Q: The target is a bacterial carboxymuconolactone decarboxylase-like domain-containing protein, and the design is a 67-residue minibinder.

Target sequence: MTRLPNVKRDDLSPEDQKIWDRIAAVRVGVRTGAGGPFGVLMHLPALADRVAALEDYFRFDAALPAVDRELVILAAAREMGARYAWVRHEARGREVGTRTEAIETVRANGSLDKLTPRERLLVEIVRSLLRERRLSDELFAHALAELGRQQLIETVTLTGHYGLVALVVNGFDVPPPIGSVTF

Starting design: MTNDEIREAFLKLMRFLRRPLHRKLRELAAENNGISEETAEEAQKAFGFLERLESAFMRFMDALDKQ

Predicted starting complex, target first:
Amino acid sequence: MTRLPNVKRDDLSPEDQKIWDRIAAVRVGVRTGAGGPFGVLMHLPALADRVAALEDYFRFDAALPAVDRELVILAAAREMGARYAWVRHEARGREVGTRTEAIETVRANGSLDKLTPRERLLVEIVRSLLRERRLSDELFAHALAELGRQQLIETVTLTGHYGLVALVVNGFDVPPPIGSVTF
Amino acid sequence: MTNDEIREAFLKLMRFLRRPLHRKLRELAAENNGISEETAEEAQKAFGFLERLESAFMRFMDALDKQ
């Protein structure tokens, strides 16, 4: 059970309702009151607005393709134990075409041998950042050569954003949907 | 053009389409105290289609790399 009640639109000031409406326009979970990280974050609407804006960059403005975006998110959720984020993004990853084998490899949290070179690189970046809190010189050089500057910055920053999301959902006990399969 | 250059060009096009559509939807939602459920559903379908198109294009480019 979530440690804070999900914020309701009707309890917000008119100005904060504008924030809620912007966030909800592309987030069915917010629109329907299903909860998630924004059910918690909207206790502080100005903060929620900024977190949503960063997340929207990755959804709508980033050069990183959607199939790679979802793999990075899944890898971060797996490392952070964020079961709510995992359930949401496994469904999203399958929808946007992230390979089933890649999803299952990340779920298993083991060898990356079945991943394509690009998939392996992305997962290695996430794991290196979250386990080691750095990129080695060798991994950085490889990542820059393969992803280019923009996608590398996006991958690193996206990893951090889903670290933030993981801490919100884990810290406030936001549960995955009842009956979900996670990891 | 290399296959990677073609990929980059396509992804730029997809961003060029997504950015203004998202901005417009966000502005309308704020101005009108939300958007109708019909508009939200059509937006979800449109953005979902763009993402599936991107995925199909990337799979096609992967197939070309294997030739």

How does the binder sit?

A: Every structure and binding effect described here is computed, with none measured. The binder has two helices joined by a loop. On helix 1, its R19 forms a salt bridge with target D61, and its H22 lies against target V26, D56 and F60. The loop reaches target R9, D21 and A25. On helix 2, binder E37 pairs with target R31, binder F47 meets target F60, and binder E51 pairs with target R69 and R92.

Q: Call the best design so far the parent. Does R15N, on helix 1, compromise binding relative to it?

A: No, predicted binding is about the same, and the parent stays. Arginine rests against target D61, A62 and A63. Asparagine still touches D61 and hydrogen-bonds to the target backbone at D61 and A62, which may offset the lost packing.

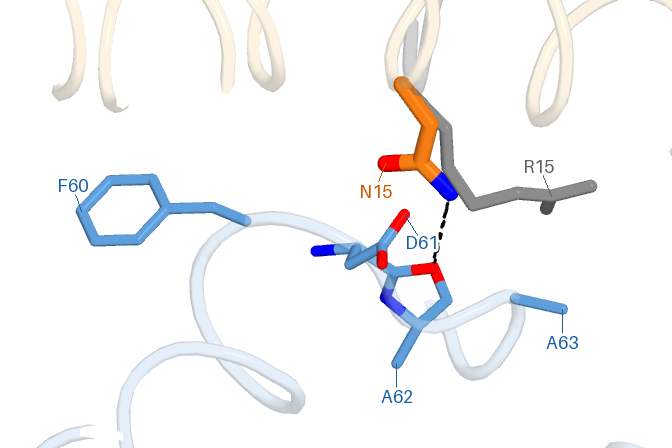
R15N beside target F60, D61, A62 and A63, with the old side chain gray, the new one orange and target residues blue. The close-ups each come from a single predicted structure, whose polar contacts are dashed; the text follows the consensus of the predictions, so the two can differ.

Q: How would you sort R15E: stronger binder, weaker binder, or no change?

A: Weaker binder, by prediction. Arginine's contacts with target D61 through A63 give way to a mutant that cannot be placed reliably. Since neutral asparagine is tolerated, repulsion between glutamate and target D61 is a plausible cause.

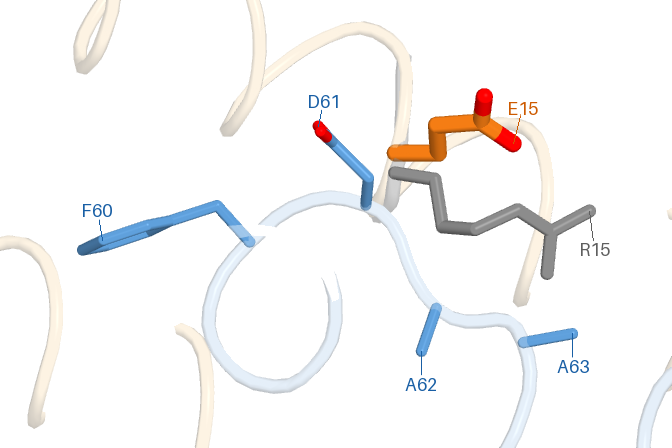
R15E with target F60, D61, A62 and A63.

Q: Does the K24L/G48S mutant gain or lose affinity?

A: It gains predicted affinity and becomes the parent. On helix 1, neither lysine nor leucine at 24 keeps steady contact with the target. On helix 2, serine at 48 adds a hydrogen bond to target E95, where glycine has no lasting partner. That bond may contribute, but neither swap is tested alone.

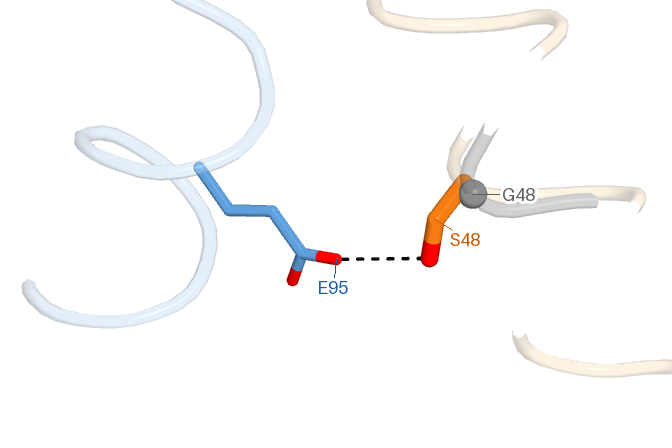
G48S with target E95.

Q: Does A40E, on helix 2, hurt or help?

A: It hurts modelled binding. Alanine sits against target R31, and glutamate forms a salt bridge with it, so the contacts don't explain the loss. Perhaps a second acid is unwelcome near binder E37, which already pairs with that arginine.

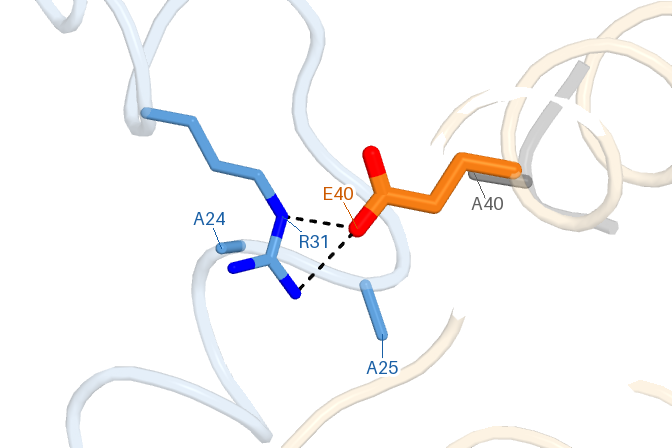
A40E with target A24, A25 and R31.

Q: Does S55K, further along helix 2, compromise binding?

A: Yes, the predicted loss is large. In the starting design, serine hydrogen-bonds to the backbone of target V96, while the lysine mutant has no dependable bound arrangement. A long, charged side chain may not fit so near the target backbone.

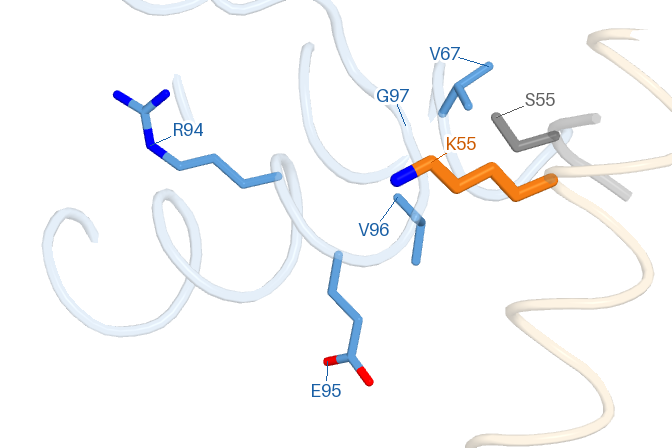
S55K with target V67, R94, E95, V96 and G97.

Q: Is E51K, also on helix 2, stronger, weaker or unchanged?

A: Much weaker, as computed. Glutamate lies against target A66 and V96 and forms salt bridges with target R69 and R92. Lysine leaves the binder's placement uncertain, probably because it brings positive charge toward those arginines.

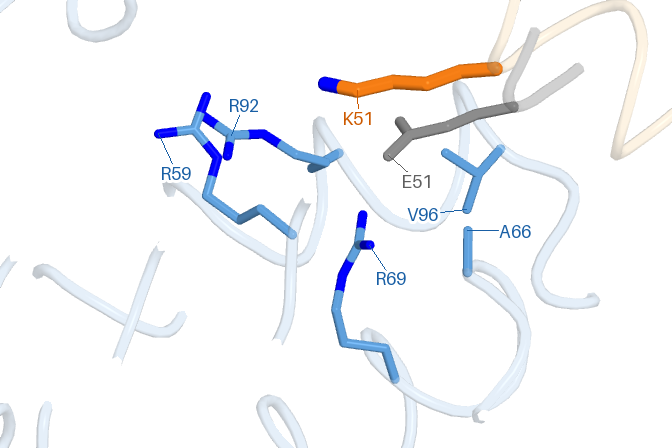
E51K with target R59, A66, R69, R92 and V96.

Q: Does R18K, on helix 1, gain or lose affinity?

A: It gains a great deal of predicted affinity and is carried forward. Arginine only grazes target R59, F60 and A62. Lysine hydrogen-bonds to the backbone of target R59 and lies against F60, while binder H22 picks up contact with target V26. The slimmer side chain seems to fit well enough to outweigh the nearby positive charge of target R69.

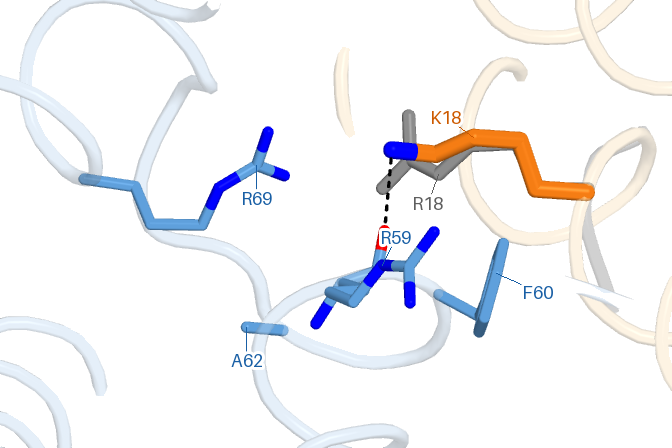
R18K with target R59, F60, A62 and R69.

Q: Does L25Y/F47Y, one swap on each helix, help or hurt?

A: It hurts, according to the prediction. Leucine at 25 brushes target A25 and V26, whereas tyrosine presses against both and F60. At 47, tyrosine keeps phenylalanine's contact with target F60, adds packing against target R59 and R92, and hydrogen-bonds to target R69 and the R59 backbone. However, binder R19 loses its packing against target D61, as does binder H22 against target V26. The added bulk may displace helix 1, though the two swaps cannot be separated.

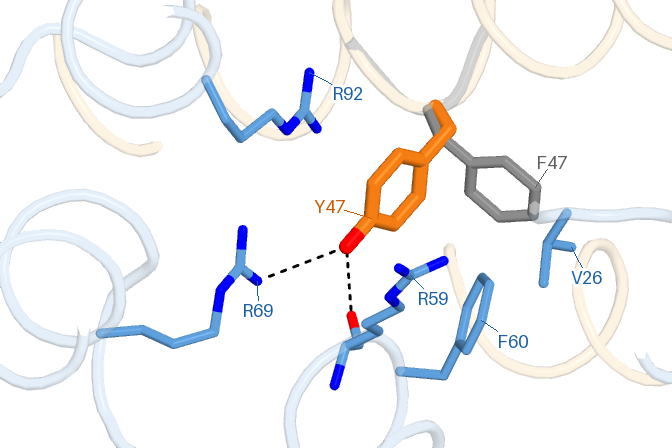
F47Y with target V26, R59, F60, R69 and R92.

Q: Does A30V, late in helix 1, compromise binding?

A: No, it is a predicted improvement and joins the parent. Alanine touches target R22, and valine keeps that contact while reaching target K18. Its extra methyl groups probably suit the hydrocarbon stems of these long, charged residues.

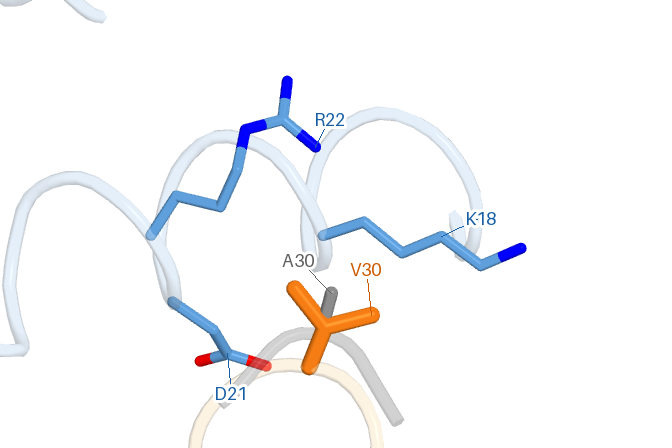
A30V with target K18, D21 and R22.

Q: Where does R19H/E54L belong: stronger, weaker or no change?

A: Far weaker in the model. On helix 1, histidine replaces arginine's packing and salt bridge to target D61 with a hydrogen bond. On helix 2, leucine keeps glutamate's contact with target P65 but loses its hydrogen bond to the A66 backbone. Binder R52 gains contacts with target E95 and V96, apparently too little to compensate. Either swap, or both, could be responsible.

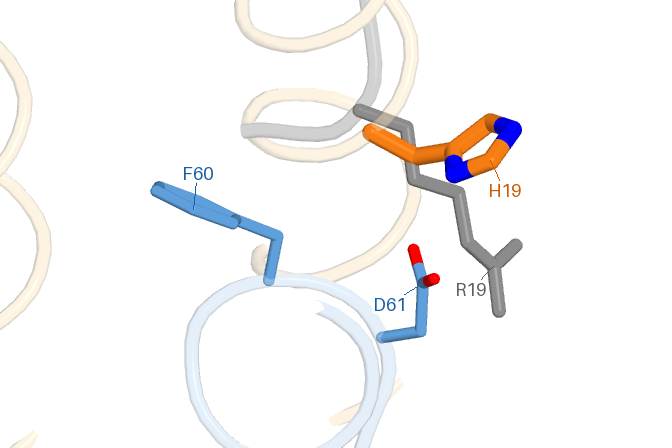
R19H with target F60 and D61.

Q: Is affinity gained or lost with R19K/E51Q?

A: Predicted affinity is lost. Lysine at 19 still touches target D61, but without arginine's salt bridge. Glutamine at 51 stays against target A66 and V96, while the salt bridge to target R69 becomes a hydrogen bond. This suggests that charge pairing matters, without showing which pair matters more.

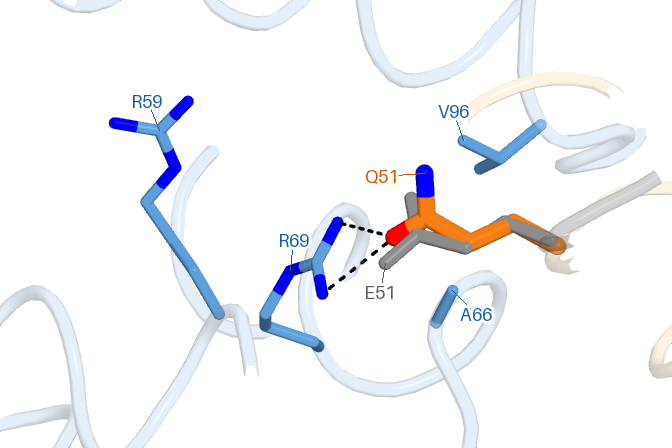
E51Q with target R59, A66, R69 and V96.

Q: Does E51R hurt or help binding?

A: It hurts computed binding severely. Arginine stays against target V96 and pairs with target E95, but gives up the bridge to target R69 and lies against positively charged target R92. Binder K18 also loses target R59 and F60, and binder R15 loses target A62, although binder N33 and S55 gain contacts. As with lysine, the likely problem is positive charge in a basic patch.

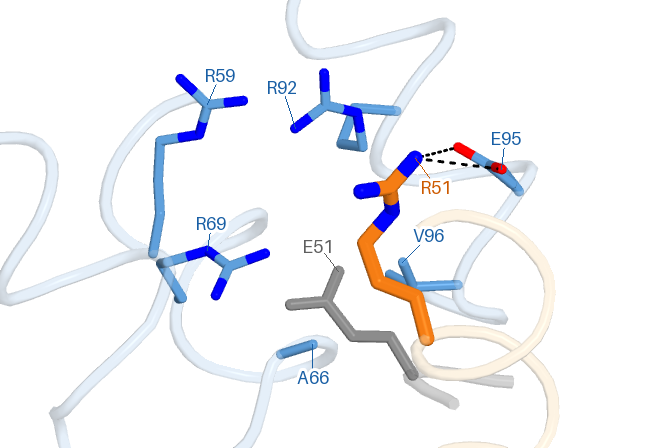
E51R with target R69, R92, E95 and V96.

Q: Does A29R, on helix 1, compromise binding?

A: Yes, it is expected to bind far more weakly. Alanine nestles against target D21, while the arginine mutant has no trustworthy placement. Although arginine could in principle pair with that aspartate, there may be too little room.

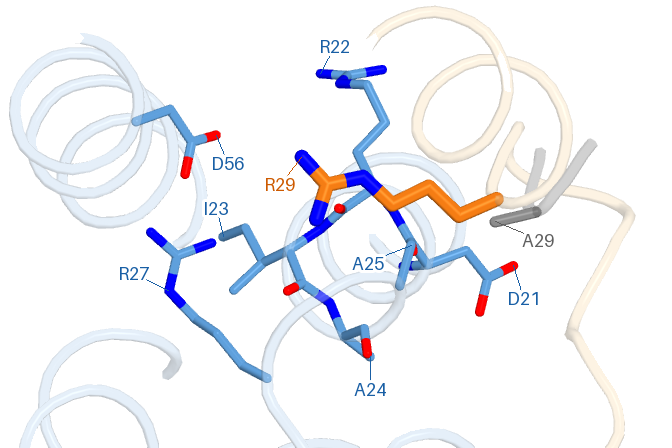
A29R overlaid on the parent's pose, with target residues including D21, R22, A25 and D56.

Q: How would you class N33E/Q44R: stronger, weaker or unchanged?

A: Much weaker, by prediction. In the loop, asparagine at 33 skims target R9 and D21, and glutamate finds no steady partner. On helix 2, glutamine at 44 has no lasting contact, whereas arginine meets the like charge of target R31. Binder K18 loses target R59 and F60, and binder I35 loses target A25. Repulsion may shift the binder, but the loop swap could also contribute.

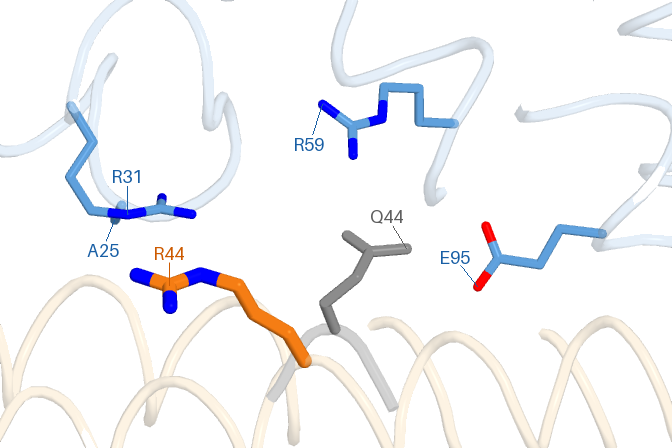
Q44R with target A25, R31, R59 and E95.

Q: Does L25R, on helix 1, gain or lose affinity?

A: Modelled affinity drops sharply. Arginine lies against target A25 and V26, which leucine only brushes, but packing disappears between binder K18 and target F60, and between binder S48 and target E95. As in the tyrosine mutant, a larger residue on this nonpolar patch may unsettle contacts elsewhere.

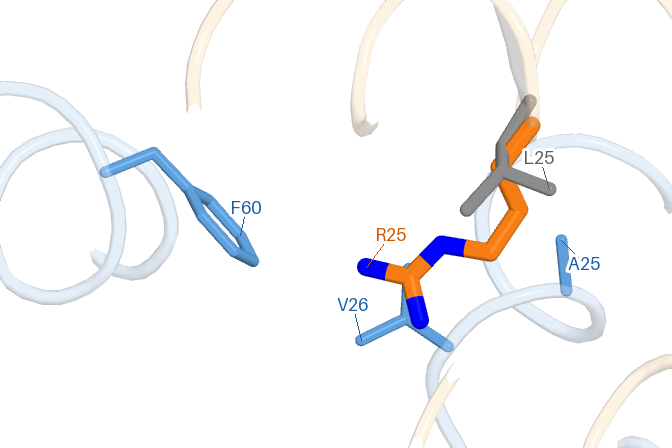
L25R with target A25, V26 and F60.

Q: Does A29T help or hurt?

A: It hurts predicted binding greatly. Threonine keeps alanine's contact with target D21 and adds target A25, while the backbone of binder N33 gains a hydrogen bond to target R9. Those contacts don't account for the loss. Taken with arginine, the result suggests a tight space, and threonine is also less suited to a helix than alanine.

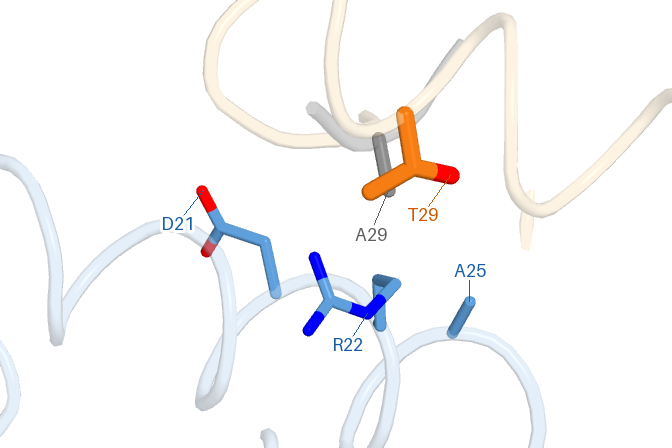
A29T with target D21, R22 and A25.

Q: Does S55A compromise binding?

A: No, it roughly matches the parent's predicted binding, and serine stays. In this parent, serine only grazes target V67, V96 and G97, and alanine grazes the first two. The hydroxyl appears dispensable, so lysine's penalty more likely reflects size or charge.

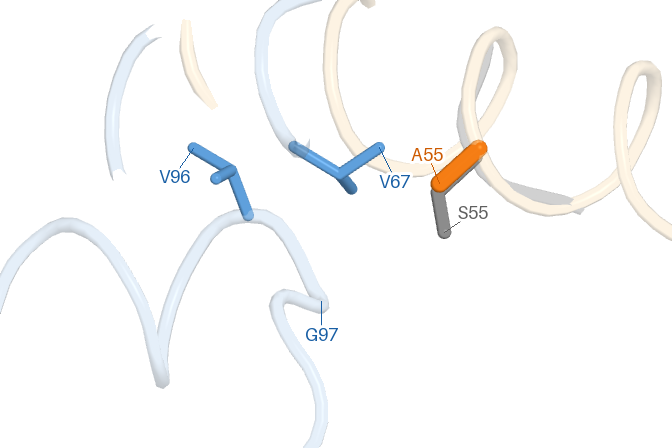
S55A with target V67, V96 and G97.

Q: Which design is best overall?

A: The one carrying R18K/K24L/A30V/G48S. It is predicted to bind far better than the start, and its interface is modelled with confidence.

Final design: MTNDEIREAFLKLMRFLKRPLHRLLRELAVENNGISEETAEEAQKAFSFLERLESAFMRFMDALDKQ

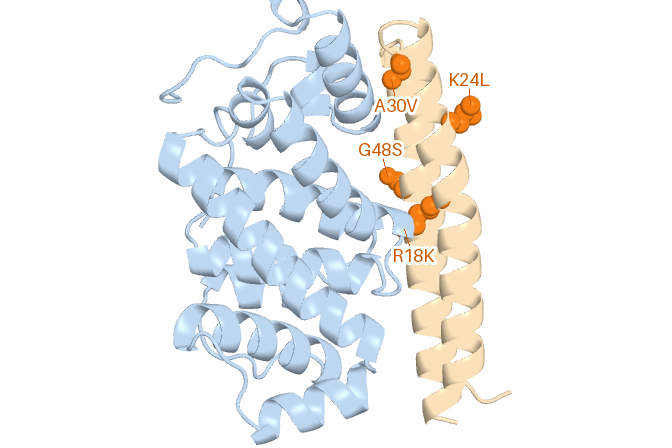
The final complex, with the target pale blue, the binder pale orange and side chains that differ from the start as orange spheres.

Q: What does this target want from a binder?

A: On helix 1, the predictions favor lysine at 18, meeting target F60 and the R59 backbone, alanine at 29 against target D21, and valine at 30 against target K18 and R22. Position 15 accepts arginine or asparagine. On helix 2, they favor glutamate at 51, facing target R69, and a small residue at 55.

Evidence from paired swaps is less direct, but supports arginine at 19 for target D61, phenylalanine at 47 for target F60, serine at 48 for target E95, and glutamate at 54 for the target backbone at A66. Binder H22 and E37 also sit in the interface, though no swap tests them.

The predictions argue against an acid at 15 or 40, positive charge at 51 or 55, and added bulk at 25 or 29. Extra contacts alone are a poor guide here: the favored side chains fit their own site while leaving the rest of the interface in place.